# Designing a nanobody against a DUF1642 protein

The target is a DUF1642 domain-containing protein from Lactiplantibacillus plantarum.

Target sequence: MKVCNREPLESEQFNSSEEQAKKLGIIRYRGHWYFPTSSGDQEVLNGDWIVNKSNSGTCIMTDEEFQQQYAGLPVIPKAVADWIERGKSEYIDLDTALMLIIAARADAPEVTGPSKLIWSTHIADIAIAWSIGYQVEVDK

Starting nanobody, numbered sequentially along its chain: EVQLVESGGGVVQPGGSLRLSCVASRITVSNYFMAWYRQTPGNQRDWLATIAPSGYRVYADSVKGRFTVSRDNAKNTVYLQMNSLRPEDTALYYCRDFFDPYWGQGTLVTVSS

A model of the two together, with the target as the first chain:
Amino acid sequence: MKVCNREPLESEQFNSSEEQAKKLGIIRYRGHWYFPTSSGDQEVLNGDWIVNKSNSGTCIMTDEEFQQQYAGLPVIPKAVADWIERGKSEYIDLDTALMLIIAARADAPEVTGPSKLIWSTHIADIAIAWSIGYQVEVDK
Amino acid sequence: EVQLVESGGGVVQPGGSLRLSCVASRITVSNYFMAWYRQTPGNQRDWLATIAPSGYRVYADSVKGRFTVSRDNAKNTVYLQMNSLRPEDTALYYCRDFFDPYWGQGTLVTVSS
Repeated sequence: MKVCNREPLESEQFNSSEEQAKKLGIIRYRGHWYFPTSSGDQEVLNGDWIVNKSNSGTCIMTDEEFQQQYAGLPVIPKAVADWIERGKSEYIDLDTALMLIIAARADAPEVTGPSKLIWSTHIADIAIAWSIGYQVEVDK
Repeated sequence: EVQLVESGGGVVQPGGSLRLSCVASRITVSNYFMAWYRQTPGNQRDWLATIAPSGYRVYADSVKGRFTVSRDNAKNTVYLQMNSLRPEDTALYYCRDFFDPYWGQGTLVTVSS
């Protein structure tokens, strides 16, 4: 099976809290949680995933479906995801990107600025994110 | 505020050579992964070469063997030596940090007979 999702993916597992529901637009009706859609409300159970795809909107998945589809995809900060997509658009290959990250780690903190998130991210996660796909960390 | 000023572009015939310069202010180039990019009209910018603080140099396959990145730390300047130029090397050339994009005006290189 080919996994071809190169776009940023945001996902969050539902914990049935009022705070999370309010943040995600999940409504409560007669003791159950629902995500509103244009075709009707979809029930959200504790442990389901709310998955945002940049071209496809939001969908609700069981944990089993999520693991089948996205198991092994790294969760990375948005700044790292943006850097990966920029590098691809600039025709940088993965080998070059990884080599320069390793070099940046060796050159310590005098190497600049917001790039610190890039080289503090586990190298295996960048490799998978670059070649296969990734999920973007939800804001804190 | 970081400033990067590219220069040295011009018109050359195929097979010719040019040396581009990138003078930096407000940063010390030897502490950064300084890189060269180029852009043709209607296209994305292409990465060409990077020089690491250690002096390690990395090149895109399209320019390996023809282009050389270097720097002069005393002048806070990065260079791109371009040899065996081809018409497809015609582009606007930029320098910047590989990891943190900040674009200057660029310097135009035209390769035509």

Nothing here was measured: all structures and binding effects are computational predictions.

## CDR3, CDR1 and the target's helices

Problem: Binder F99, in CDR3, sits among target W83, L100, I101, A104, S115 and I118. Say we introduce F99I. Gain, loss, or no real change in binding?

Solution: A large predicted loss, with no reliable binding pose. Isoleucine is hydrophobic too, but probably fills this pocket less well than a broad ring.

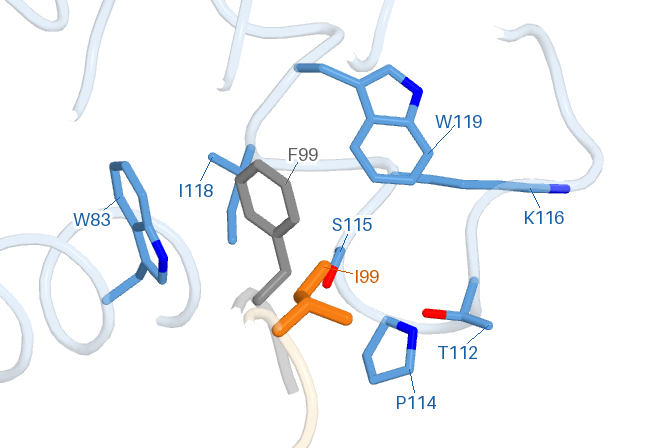
F99I overlaid on the earlier pose near target W83, S115 and I118, with the old side chain gray, the new orange and target residues blue. Each close-up shows one of several predicted models, with close polar atoms joined by dashes; some don't hold up in repeat predictions, and the text doesn't count them.

Problem: Is the interaction likely to be reinforced by F99M, in the same pocket?

Solution: No, it is predicted to be badly undermined, and the binder's placement becomes uncertain. A flexible chain apparently cannot replace a flat aromatic surface.

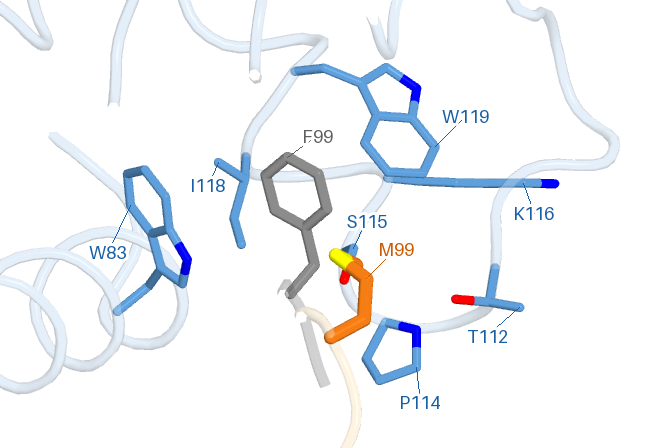
F99M overlaid on the earlier pose near target W83, S115 and I118.

Problem: Binder Y32, in CDR1, only grazes target T112. Does Y32L make the association less stable?

Solution: Yes, predicted stability falls, and no clear pose emerges. So faint a contact hardly explains this; the ring may help shape CDR1.

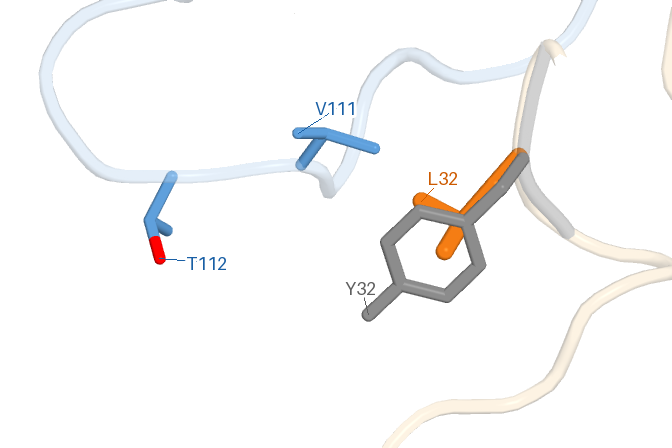
Y32L beside target V111 and T112.

Problem: Binder F33 rests against target L100, A103 and A104. How does F33I affect recognition?

Solution: Predicted recognition suffers greatly, leaving no dependable pose. The small alanines probably offer a shallow surface that suits a ring better than a branched chain.

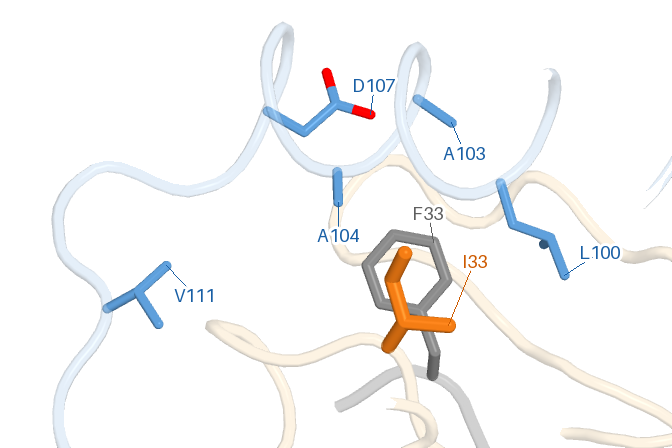
F33I beside target L100, A103 and A104.

Problem: Binder F98 touches target I92 and L100, next to the pocket holding binder F99. Say we introduce F98P+F99Y. Gain, loss, or no real change?

Solution: A large predicted loss, without a trustworthy pose. Proline removes a ring and constrains the backbone, while tyrosine brings a hydroxyl into greasy surroundings. Either could be responsible.

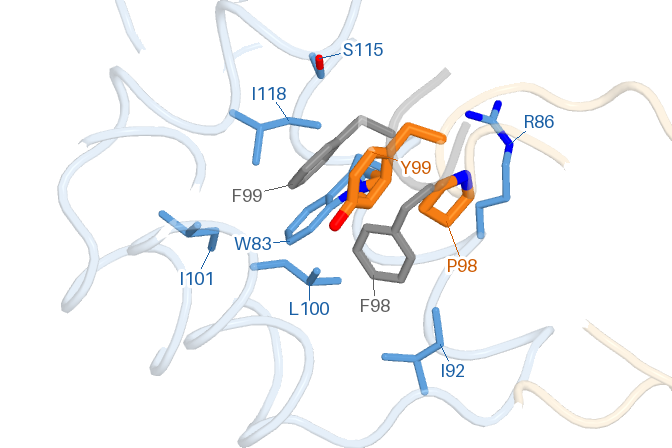
F98P+F99Y among target W83, I92, L100 and I101.

## CDR1 and the target's acidic loop

Problem: Binder N31 brushes target E110 and V111. Is N31R likely to reinforce the interaction?

Solution: Yes, reinforcement is predicted. R31 lies against target E110, forming a salt bridge and a hydrogen bond between their backbones. Its reach and positive charge likely suit this acidic site. N31R enters the baseline, the best design so far.

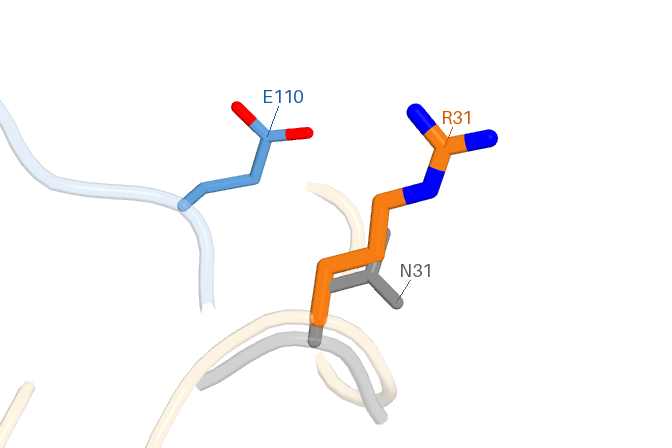
N31R beside target E110.

Problem: Binder F33 now touches target D107 and P109 as well as L100, A103 and A104. Does F33H destabilise the association?

Solution: Yes, severely in the prediction, which cannot place the binder reliably. Histidine's smaller, more polar ring probably covers this mostly nonpolar patch poorly.

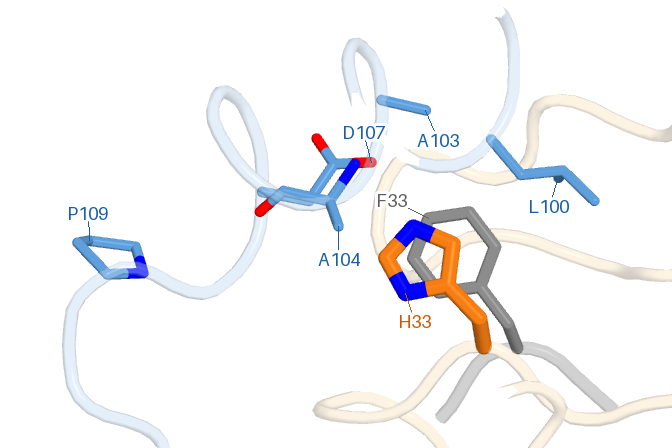
F33H among target L100, A103, A104, D107 and P109.

Problem: Binder R31 pairs with target E110, which binder Y32 also touches. What does R31K+Y32N do to recognition?

Solution: Predicted recognition suffers greatly, and the pose is unresolved. Keeping the charge is not enough; losing arginine's geometry, tyrosine's ring or both may be the cause.

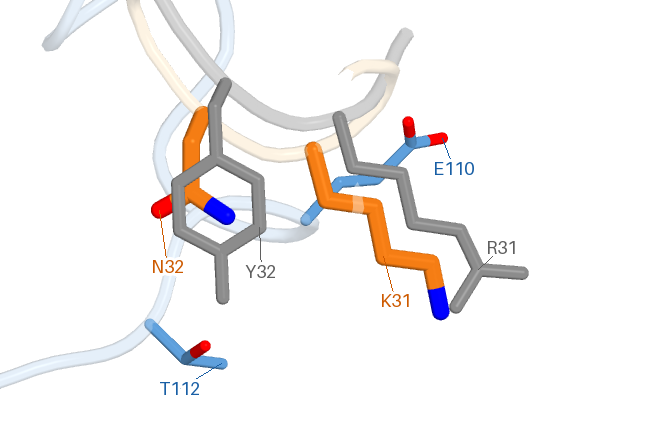
R31K+Y32N beside target E110 and T112.

## The hydrophobic centre

Problem: Binder F98 lies against target I92 and L100. Say we introduce F98W. Gain, loss, or no real change?

Solution: A large predicted loss, with no convincing pose. The space here may be too tight for a double ring.

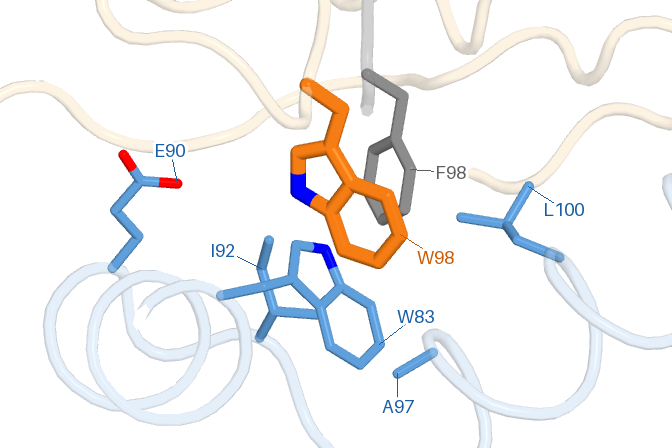
F98W among target W83, I92 and L100.

Problem: Binder F99 now contacts target W83, L100, I101, A104 and W119, and its backbone hydrogen-bonds to S115. Is F99W likely to reinforce the interaction?

Solution: Yes, predicted binding improves. W99 keeps those partners, adds target V111 and I118, and makes a backbone hydrogen bond to target R86. The larger ring probably fills the pocket more completely. Elsewhere, binder Y32 reaches target V111, while binder S54 and D97 gain hydrogen bonds to target D107 and T112, respectively. F99W joins the baseline.

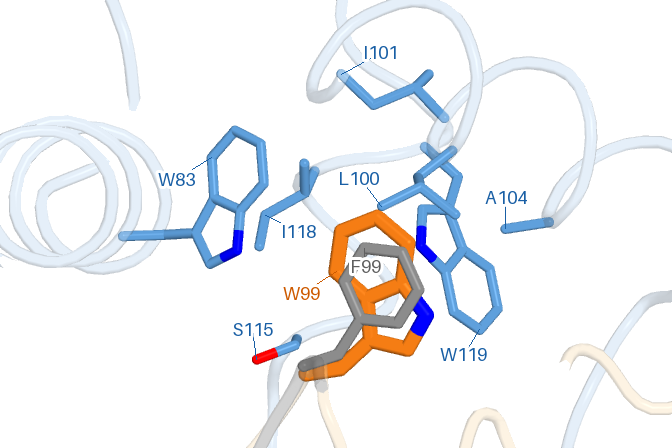
F99W among target W83, L100, I118 and W119.

## Around the rim of the pocket

Problem: In CDR3, binder P101 leans on target R86, and binder Y102 on target T112. Does P101A+Y102F make the association less stable?

Solution: Yes, predicted stability drops. Binder A101 only skims R86, and F102 finds no lasting partner. Lost packing or lost proline rigidity may outweigh new hydrogen bonds elsewhere, but the mutations' effects cannot be separated.

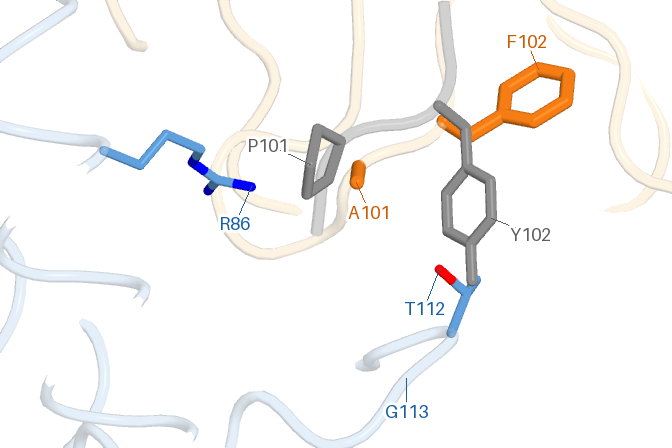
P101A+Y102F near target R86, T112 and G113.

Problem: Binder R31 bridges to target E110, while binder Y56, in CDR2, lightly touches target M99 and A103. How does R31K+Y56R affect recognition?

Solution: Predicted recognition suffers greatly. K31 still touches E110 but loses the salt bridge and backbone bond, and R56 makes no consistent contact. The weakened E110 pairing is a plausible cause, though Y56R may contribute.

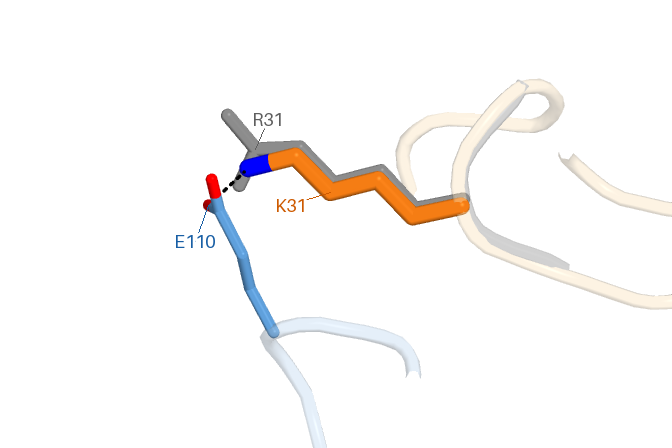
R31K beside target E110.

Problem: Binder V58 touches target L100, and binder D97 hydrogen-bonds to target T112. Say we introduce V58L+D97W. Gain, loss, or no real change?

Solution: A large predicted loss, with no settled pose. Both mutations add bulk, so crowding at either site is possible.

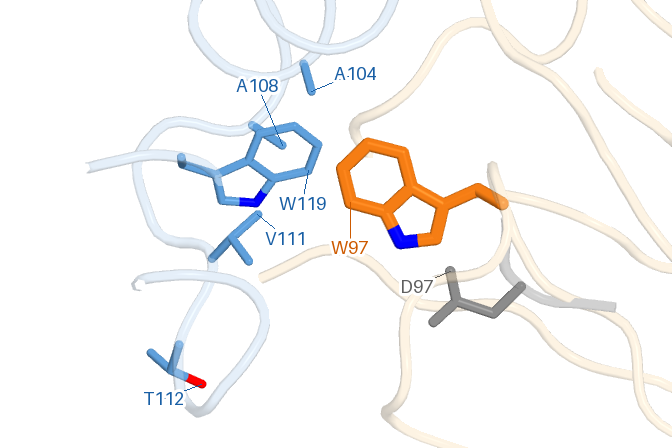
D97W near target V111, T112 and W119.

Problem: Binder R31 holds target E110 through both side chain and backbone. Is R31L likely to reinforce the interaction?

Solution: No, it is predicted to be strongly undermined. L31 loses E110 and merely grazes target P109, while binder Y32 and D97 also lose contacts. This single mutation suggests that the site needs arginine's polar, charged tip.

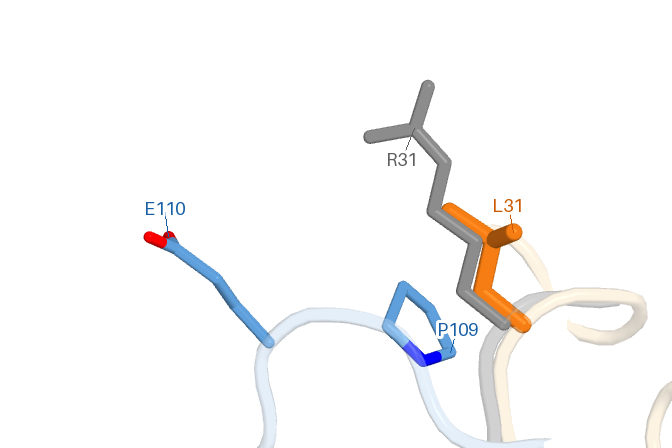
R31L beside target P109 and E110.

Problem: Binder Y32 lies against target E110 and V111 and hydrogen-bonds to E110. Does Y32F destabilise the association?

Solution: No, predicted stability is about the same, and the baseline keeps Y32. F32 loses the hydrogen bond but covers target E110, V111 and T112, so the ring probably matters more than the hydroxyl. Binder D97 also loses its bonds to target T112, suggesting that they are not essential.

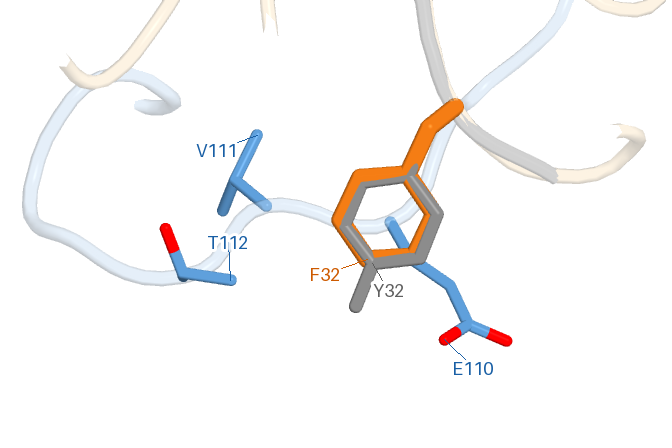
Y32F beside target E110, V111 and T112.

Problem: Binder D100 touches target T112 and G113, hydrogen-bonding to the G113 backbone and to S115. What does D100Q do to recognition?

Solution: Predicted recognition suffers. Q100 bonds to target S115 and the T112 backbone but loses G113. The shorter, charged aspartate may fit this loop more closely.

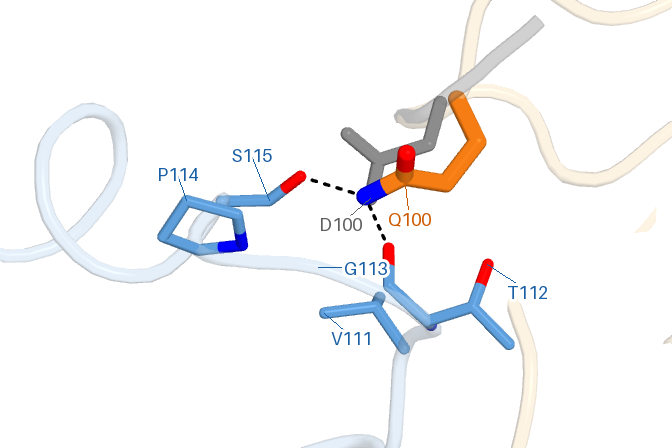
D100Q beside target T112, G113 and S115.

## The target's D107 patch and the adjoining pocket

Problem: Binder F33 covers target L100, A103, A104, D107 and P109, the last two shared with binder P53 in CDR2. Say we introduce F33Y+P53T. Gain, loss, or no real change?

Solution: A predicted gain. Y33 keeps the packing and adds hydrogen bonds to target D107 and the A103 and A104 backbones. T53 touches P109 and also bonds to D107, which binder S54 releases. The new hydroxyls probably satisfy polar groups at the patch's edge, though neither mutation can be credited alone. Both join the baseline.

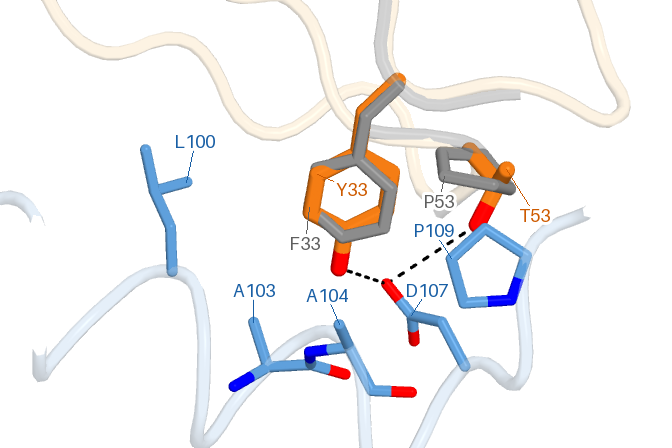
F33Y+P53T among target A103, A104, D107 and P109.

Problem: Binder W99 nestles among target W83, L100, I101, A104, V111, I118 and W119. Is W99E likely to reinforce the interaction?

Solution: No, predicted binding is severely undermined, and no credible pose remains. Glutamate gives up the ring and would probably bury a charge among nonpolar side chains.

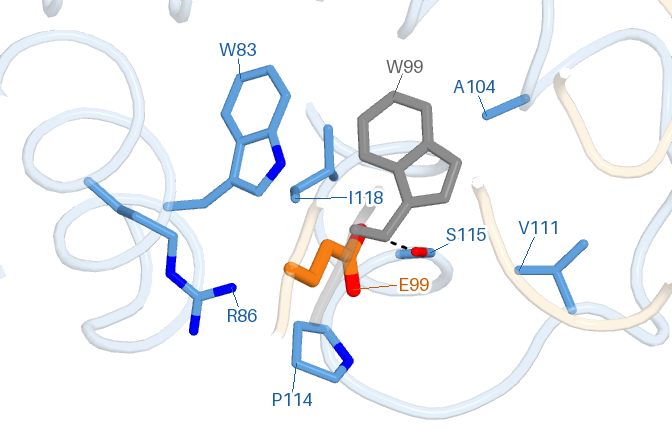
W99E near target W83, R86, V111 and I118.

## The whole interface

The best design carries N31R+F33Y+P53T+F99W and is predicted to bind far better than the starting nanobody, with a confidently modelled interface.

Final sequence: EVQLVESGGGVVQPGGSLRLSCVASRITVSRYYMAWYRQTPGNQRDWLATIATSGYRVYADSVKGRFTVSRDNAKNTVYLQMNSLRPEDTALYYCRDFWDPYWGQGTLVTVSS

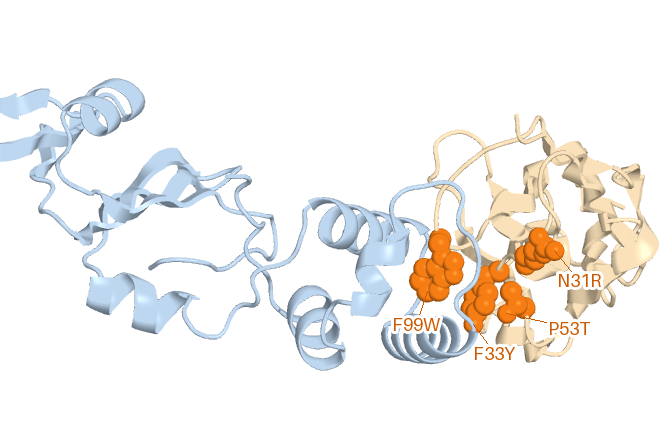
The final complex, with the target pale blue, the binder pale orange and the mutated side chains as orange spheres.

The predictions favor an aromatic core sized to each site: tryptophan at binder position 99 for the pocket around target W83 and W119, and phenylalanine at binder position 98 against target I92 and L100.

Around that core, they favor binder R31 for target E110, an aromatic ring at binder position 32, and binder Y33 with T53 for hydrogen bonds around target D107. They also support keeping binder D100 and the P101 and Y102 pair. Binder W47 and R96 engage target E90 in the model, but their importance is untested.

The changes to avoid in the binder, by these predictions, are aliphatic or acidic side chains at 99, tryptophan at 98, isoleucine or histidine at 33, and leucine at 31 or 32. Lysine at 31 and bulk at 97 also look risky, although each appears only alongside another mutation.